# Substitutions in an antibody Fv against an ArsR family regulator

The target is a DNA-binding transcriptional regulator of the ArsR family from Microbacterium.

Target sequence: MMQASIIGHLRRHPAQTRAEIAEALEVPPLTVFNGLEKLLAANLIIADPPRDVAKRGQRVRYSVDDAAVTEMVMRLNQVLGEF

Starting Fv, with each chain numbered sequentially: VH: EVQLVESGGGLIQPGGSLRLSCAASGLIFSRKAMSWVRQAPGKGLEWVSVIEVDGSTYYADSVKGRFTISRDNSKNTLYLQMNSLRAEDTAVYYCARTQAINDSWGQGTLVTVSS VL: DIQMTQSPSSLSASVGDRVTITCQASQDIRDMLNWYQQKPGKAPKLLIYDFTALQTGVPSRFSGSGSGTDFTFTISSLQPEDIATYYCQQVYESPYTFGQGTRLEIK

This is the structural model for those sequences.
């Protein structure tokens, strides 16, 4: 899954741009863009700066919100009865 | 070092066919999207076609239905089959990797379509 | 298809001048824009990717800026070896269209 690959990569290499992620995963830029959109909507990654306040010429860098990911996994385990 | 070498260009009459080849080295060819870009004499760059890593192909409207991009990963070779050639197809054709941080271009091969 | 409009089509400038070239996309390309230099008789060469990032080995006098649909390419102090034609290309979605080019000459 593209989203999981992005999270795995960003955990090893935080604060990367879309282009750096796409190069590392060897996938088209639009594929990474779409994956980042989904991860932002799920609040699993942080954009710095946030996309809506990025200045002209400023590139956005992405990092994993590790607490959010851990909470999601723990909540999923509770629902499924896994420990 | 990445090297891309085009071949197969030449003089052809309108309505004819040509197949261009691009031999690639110095990269993991099967993991790269590959493109053809052309440039008519004295004119600008025109994107022609791409073959993505997953095998999906896309074409400029000006060549759709007449040109076919393909690749042979075992030979590290990109192809462009050009059918129903027209005078406006006259150009230098570049094999390129242009949707990545590290671009690569061949030196180009000239296709001339003339009566 | 996304149209890329470059301005100007050509310009002359003196060594040491600041040169600015613009590229406008017909729709938002999410800053997925490259700038290329092409010298006569040669294949194009990537100078700037991801709208502002300099390719390895590209001198710092070259820079890119912009956002969304409006992008600029700047040479802060023109050098004689910068005589070339410059192209933008959107790499957001196929067909990955180029601008028509800007021919740069030295006075």

All structures and binding outcomes described here come from computation, and none has been measured.

Step 1. VH A33I, in CDR-H1, makes computed binding go up relative to the starting Fv. Alanine has no lasting contact with the target, whereas the larger, branched isoleucine lies against target E26, V27 and P28, probably filling unused space. Nearby, VH E52 comes to rest on target P28, and VH R97 gains a salt bridge to target E26 as VH R31 loses its own. This variant becomes the template, the design on which further substitutions are made.

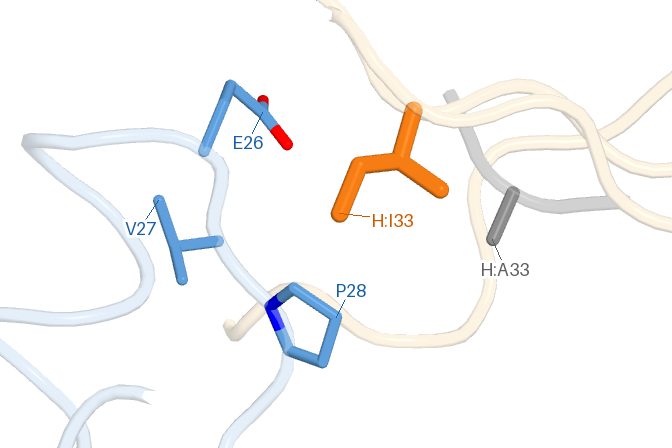
VH A33I, with the old side chain in gray, the new one in orange and target E26, V27 and P28 in blue. These views use one predicted model apiece and draw its polar contacts as dashes; the text goes by what most predictions agree on, which may be fewer bonds.

Step 2. With VH E52L, in CDR-H2, the modelled interaction gets much weaker. Glutamate sits against target P28, and although leucine might seem a natural partner for proline, the variant cannot be placed reliably on the target. The contacts leave the cause open, and the template stays.

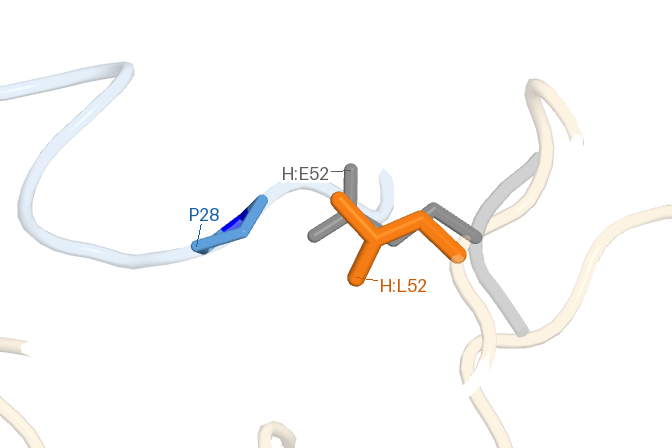
VH E52L beside target P28.

Step 3. VH Q99G, in CDR-H3, leaves computed binding about level. Glutamine only grazes target P29, and glycine grazes P28 and P29, but the pose shifts. VL D28 gains a salt bridge to target R51, while VL R30 makes a backbone hydrogen bond to target R18 and approaches the like charge of R51. VH K32 and I33 lose packing on the target's E26–V27 stretch. Gains and losses may cancel, and the template is unchanged.

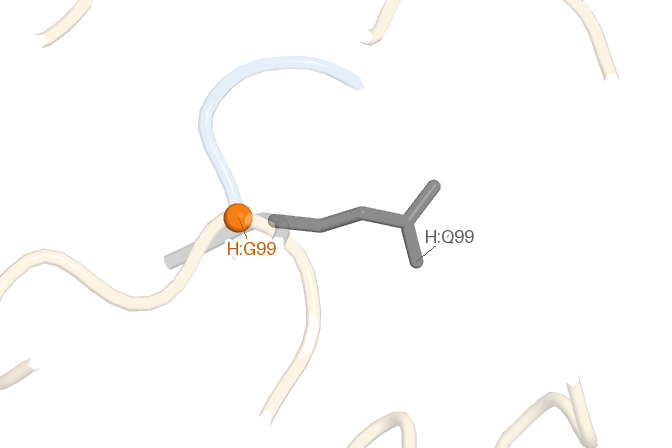
VH Q99G, with the old binder laid onto the new pose and no target residue near enough to draw.

Step 4. VH R31S, in CDR-H1, is expected to have little effect on affinity. The arginine lost its salt bridge in step 1 and now merely brushes target E26, as does serine, so its charge appears dispensable. The template keeps arginine.

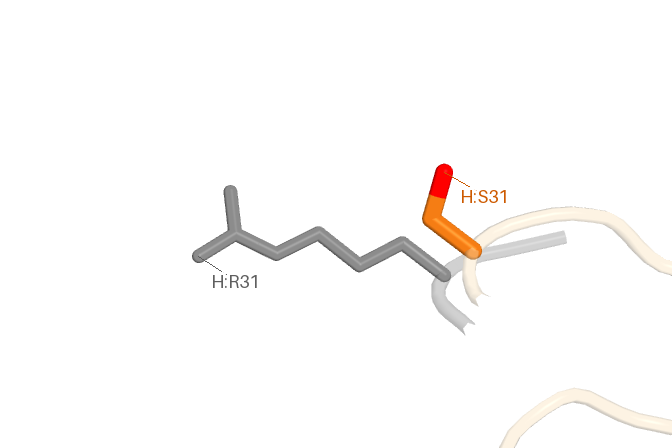
VH R31S, with no target residue close enough to show.

Step 5. Computed binding goes down with VL F51L, in CDR-L2. Phenylalanine rests on the target loop at R56 and G57, while leucine makes no consistent contact. VL D31 also trades its salt bridge with target R56 for one with R18, and VL G68 loses a backbone hydrogen bond to R56. The broad ring probably helps hold this loop, and new packing by VL T52 and V91 does not compensate. Phenylalanine stays.

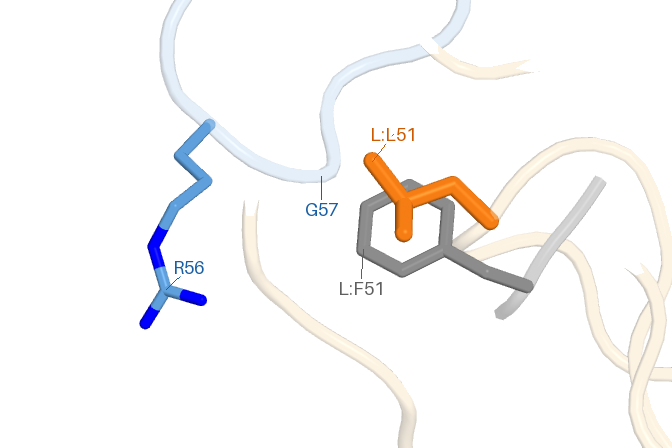
VL F51L next to target R56 and G57.

Step 6. VH K32F, in CDR-H1, is expected to reduce affinity sharply. Lysine lies along target E26 and forms a salt bridge with it, whereas the phenylalanine variant has no dependable pose. Removing a positive charge from this acidic patch is a likely cause, and the substitution is dropped.

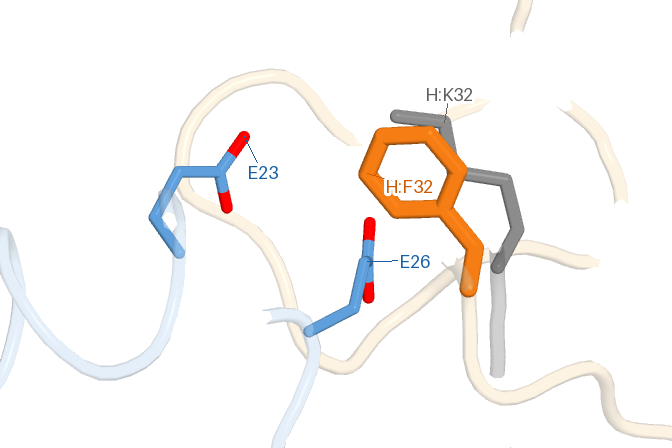
VH K32F laid onto the earlier design's pose, with target E23 and E26.

Step 7. VH N102S + VH D103Q + VL M32F makes the modelled interaction stronger. In CDR-H3, VH S102 keeps the hydrogen bond that asparagine made to target E23 and adds a backbone one, while VH position 103 has no stable contact before or after. In CDR-L1, VL F32 covers the same target residues as methionine (R18, P29, L30 and F33), a largely nonpolar patch that may suit a rigid ring. The contributions cannot be separated, and all three substitutions enter the template.

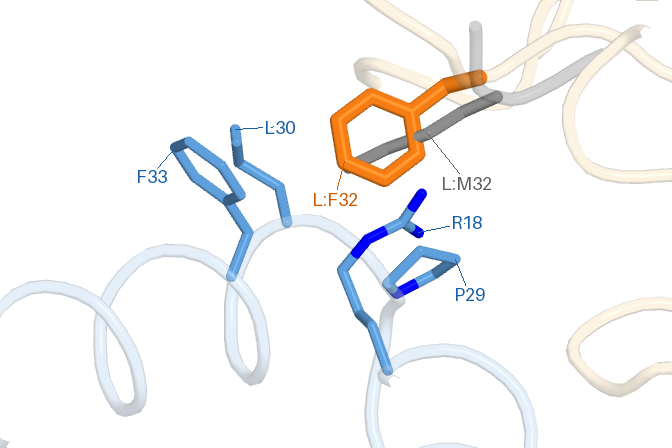
VL M32F among target R18, P29, L30 and F33.

Step 8. With VL D50I, in CDR-L2, computed binding falls steeply. Aspartate forms a salt bridge with target R18, which isoleucine cannot do, and no trustworthy pose emerges. The charge pair seems important, and the template retains it.

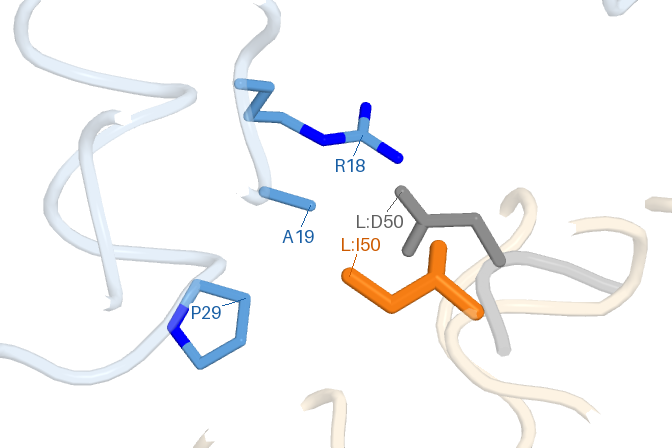
VL D50I with target R18, A19 and P29.

Step 9. The modelled interaction is essentially unchanged by VL E93T, in CDR-L3. Neither side chain keeps contact with the target, which fits the neutral result. The substitution is not carried forward.

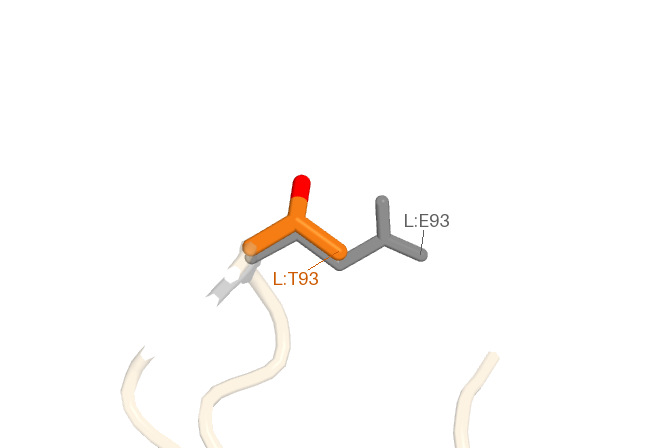
VL E93T, with no target residue within drawing range.

Step 10. VL F32D is expected to reduce affinity greatly. Aspartate gains a salt bridge to target R18 but gives up the ring's packing on R18, P29, L30 and F33. Meanwhile, VL D50 loses its own bridge to R18, and VL Y49 comes off target A19. The new charge pair thus seems only to replace an existing one, at the cost of nonpolar contact. The template keeps phenylalanine.

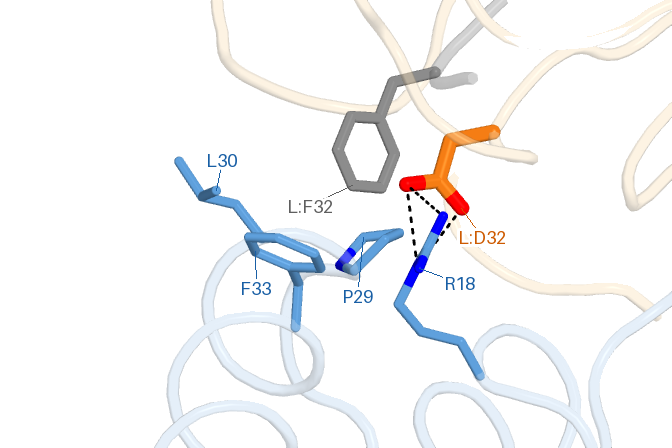
VL F32D facing target R18, P29, L30 and F33.

Step 11. VH Q99G, repeated on the current template, makes computed binding go up. Glutamine skims target P29, and glycine only skims E23 and E26, so the gains appear among its neighbours. VH R97 adds a salt bridge to target E23, and VH A100 settles against target A22 and makes a backbone hydrogen bond to E23. Glycine may let CDR-H3 fit closer to the target helix. The same substitution was neutral in step 3, so its benefit apparently depends on the changes from step 7. It joins the template.

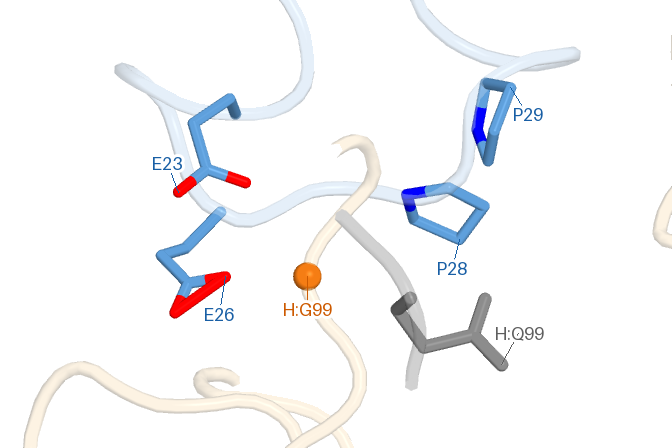
VH Q99G with target E23, E26, P28 and P29.

Step 12. VH E52L, repeated on this new template, makes the modelled interaction far weaker. As in step 2, glutamate rests on target P28 and the leucine variant has no reliable placement. The repeat suggests a need for glutamate's polarity or shape that this contact alone does not explain. Glutamate remains.

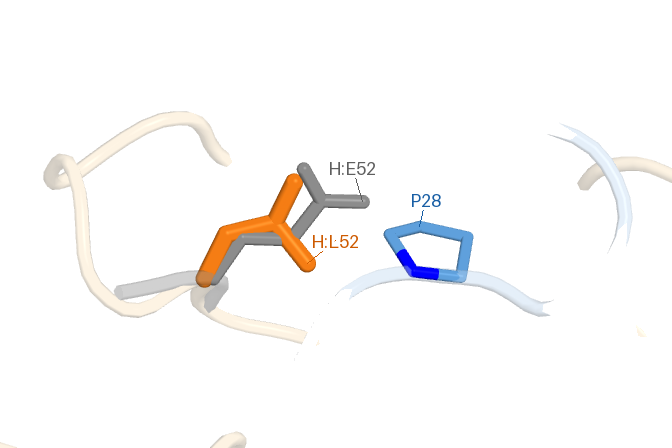
VH E52L laid onto the earlier design's pose, beside target P28.

Step 13. VL A53S, in CDR-L2, is expected to leave affinity about the same. Alanine hardly reaches target R59, while serine forms a hydrogen bond with it. Elsewhere, VL S67 loses its packing on target R56. That loss, or the cost of taking polar groups out of water, may offset the new bond. The template is unchanged.

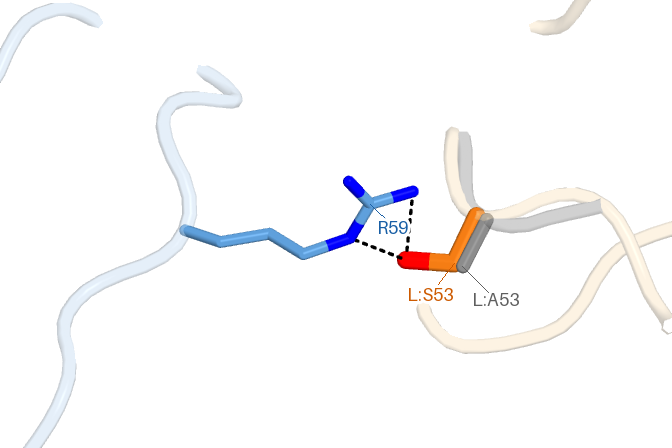
VL A53S near target R59.

Step 14. VH F29V, in CDR-H1, is expected to enhance affinity. Neither residue has a persistent contact with the target, so the contacts do not explain the gain, though an effect on loop shape is possible. Valine is carried forward.

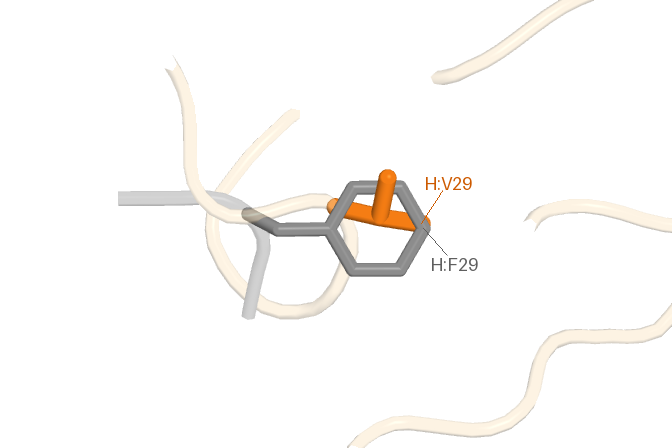
VH F29V, with no target residue near enough to appear.

Step 15. Computed binding drops a long way with VL Y49R, in the framework. Tyrosine lies against target A19, and the arginine variant yields no credible pose. Lost aromatic packing and a positive charge near target R18 could both contribute. The template keeps tyrosine.

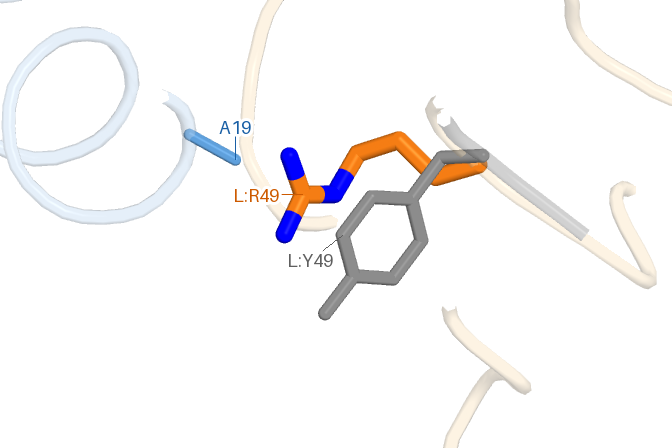
VL Y49R laid onto the earlier design's pose, with target A19.

The best design is the template from step 14, carrying VH F29V + A33I + Q99G + N102S + D103Q and VL M32F. Its computed binding is far stronger than that of the starting Fv, and its interface is predicted with confidence.

Final Fv: VH: EVQLVESGGGLIQPGGSLRLSCAASGLIVSRKIMSWVRQAPGKGLEWVSVIEVDGSTYYADSVKGRFTISRDNSKNTLYLQMNSLRAEDTAVYYCARTGAISQSWGQGTLVTVSS VL: DIQMTQSPSSLSASVGDRVTITCQASQDIRDFLNWYQQKPGKAPKLLIYDFTALQTGVPSRFSGSGSGTDFTFTISSLQPEDIATYYCQQVYESPYTFGQGTRLEIK

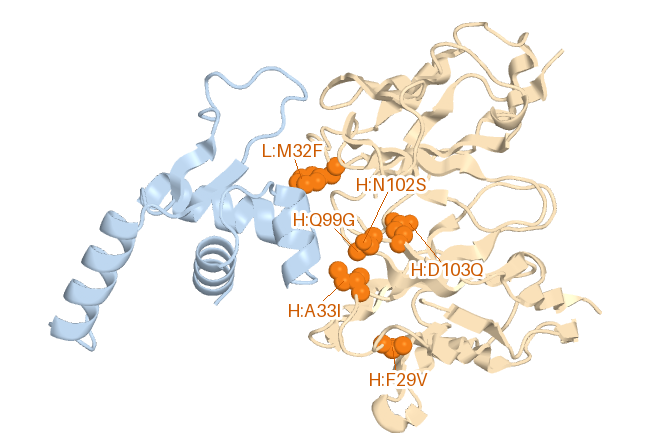
The whole final complex, with the target in pale blue, the binder in pale orange and side chains that differ from the start as orange spheres.

Against the target's acidic E23 and E26, the predictions favor positive charges and hydrogen bonds from VH. K32 and R97 supply the salt bridges, while A100, I101 and S102 make backbone hydrogen bonds to target E23. Glycine at VH 99 helps once the substitutions of step 7 are present. Beside the target's E26–P28 loop, isoleucine is preferred to alanine at VH 33, and glutamate to leucine at VH 52. Valine at VH 29 is favored without an evident contact.

From VL, the predictions favor aromatic rings and acids. F32 covers the patch formed by target R18, P29, L30 and F33, Y49 meets target A19, and F51 meets target R56. VL D31 and D50 pair with target R18, and D50 also pairs with target R59.

The predictions argue against hydrophobic replacements for VH K32, VH E52 or VL D50, against charged replacements for the rings at VL 32 and 49, and against shrinking VL F51 to leucine. They show little to gain from the substitutions tried at VH 31, VL 53 and VL 93, even where a new hydrogen bond forms.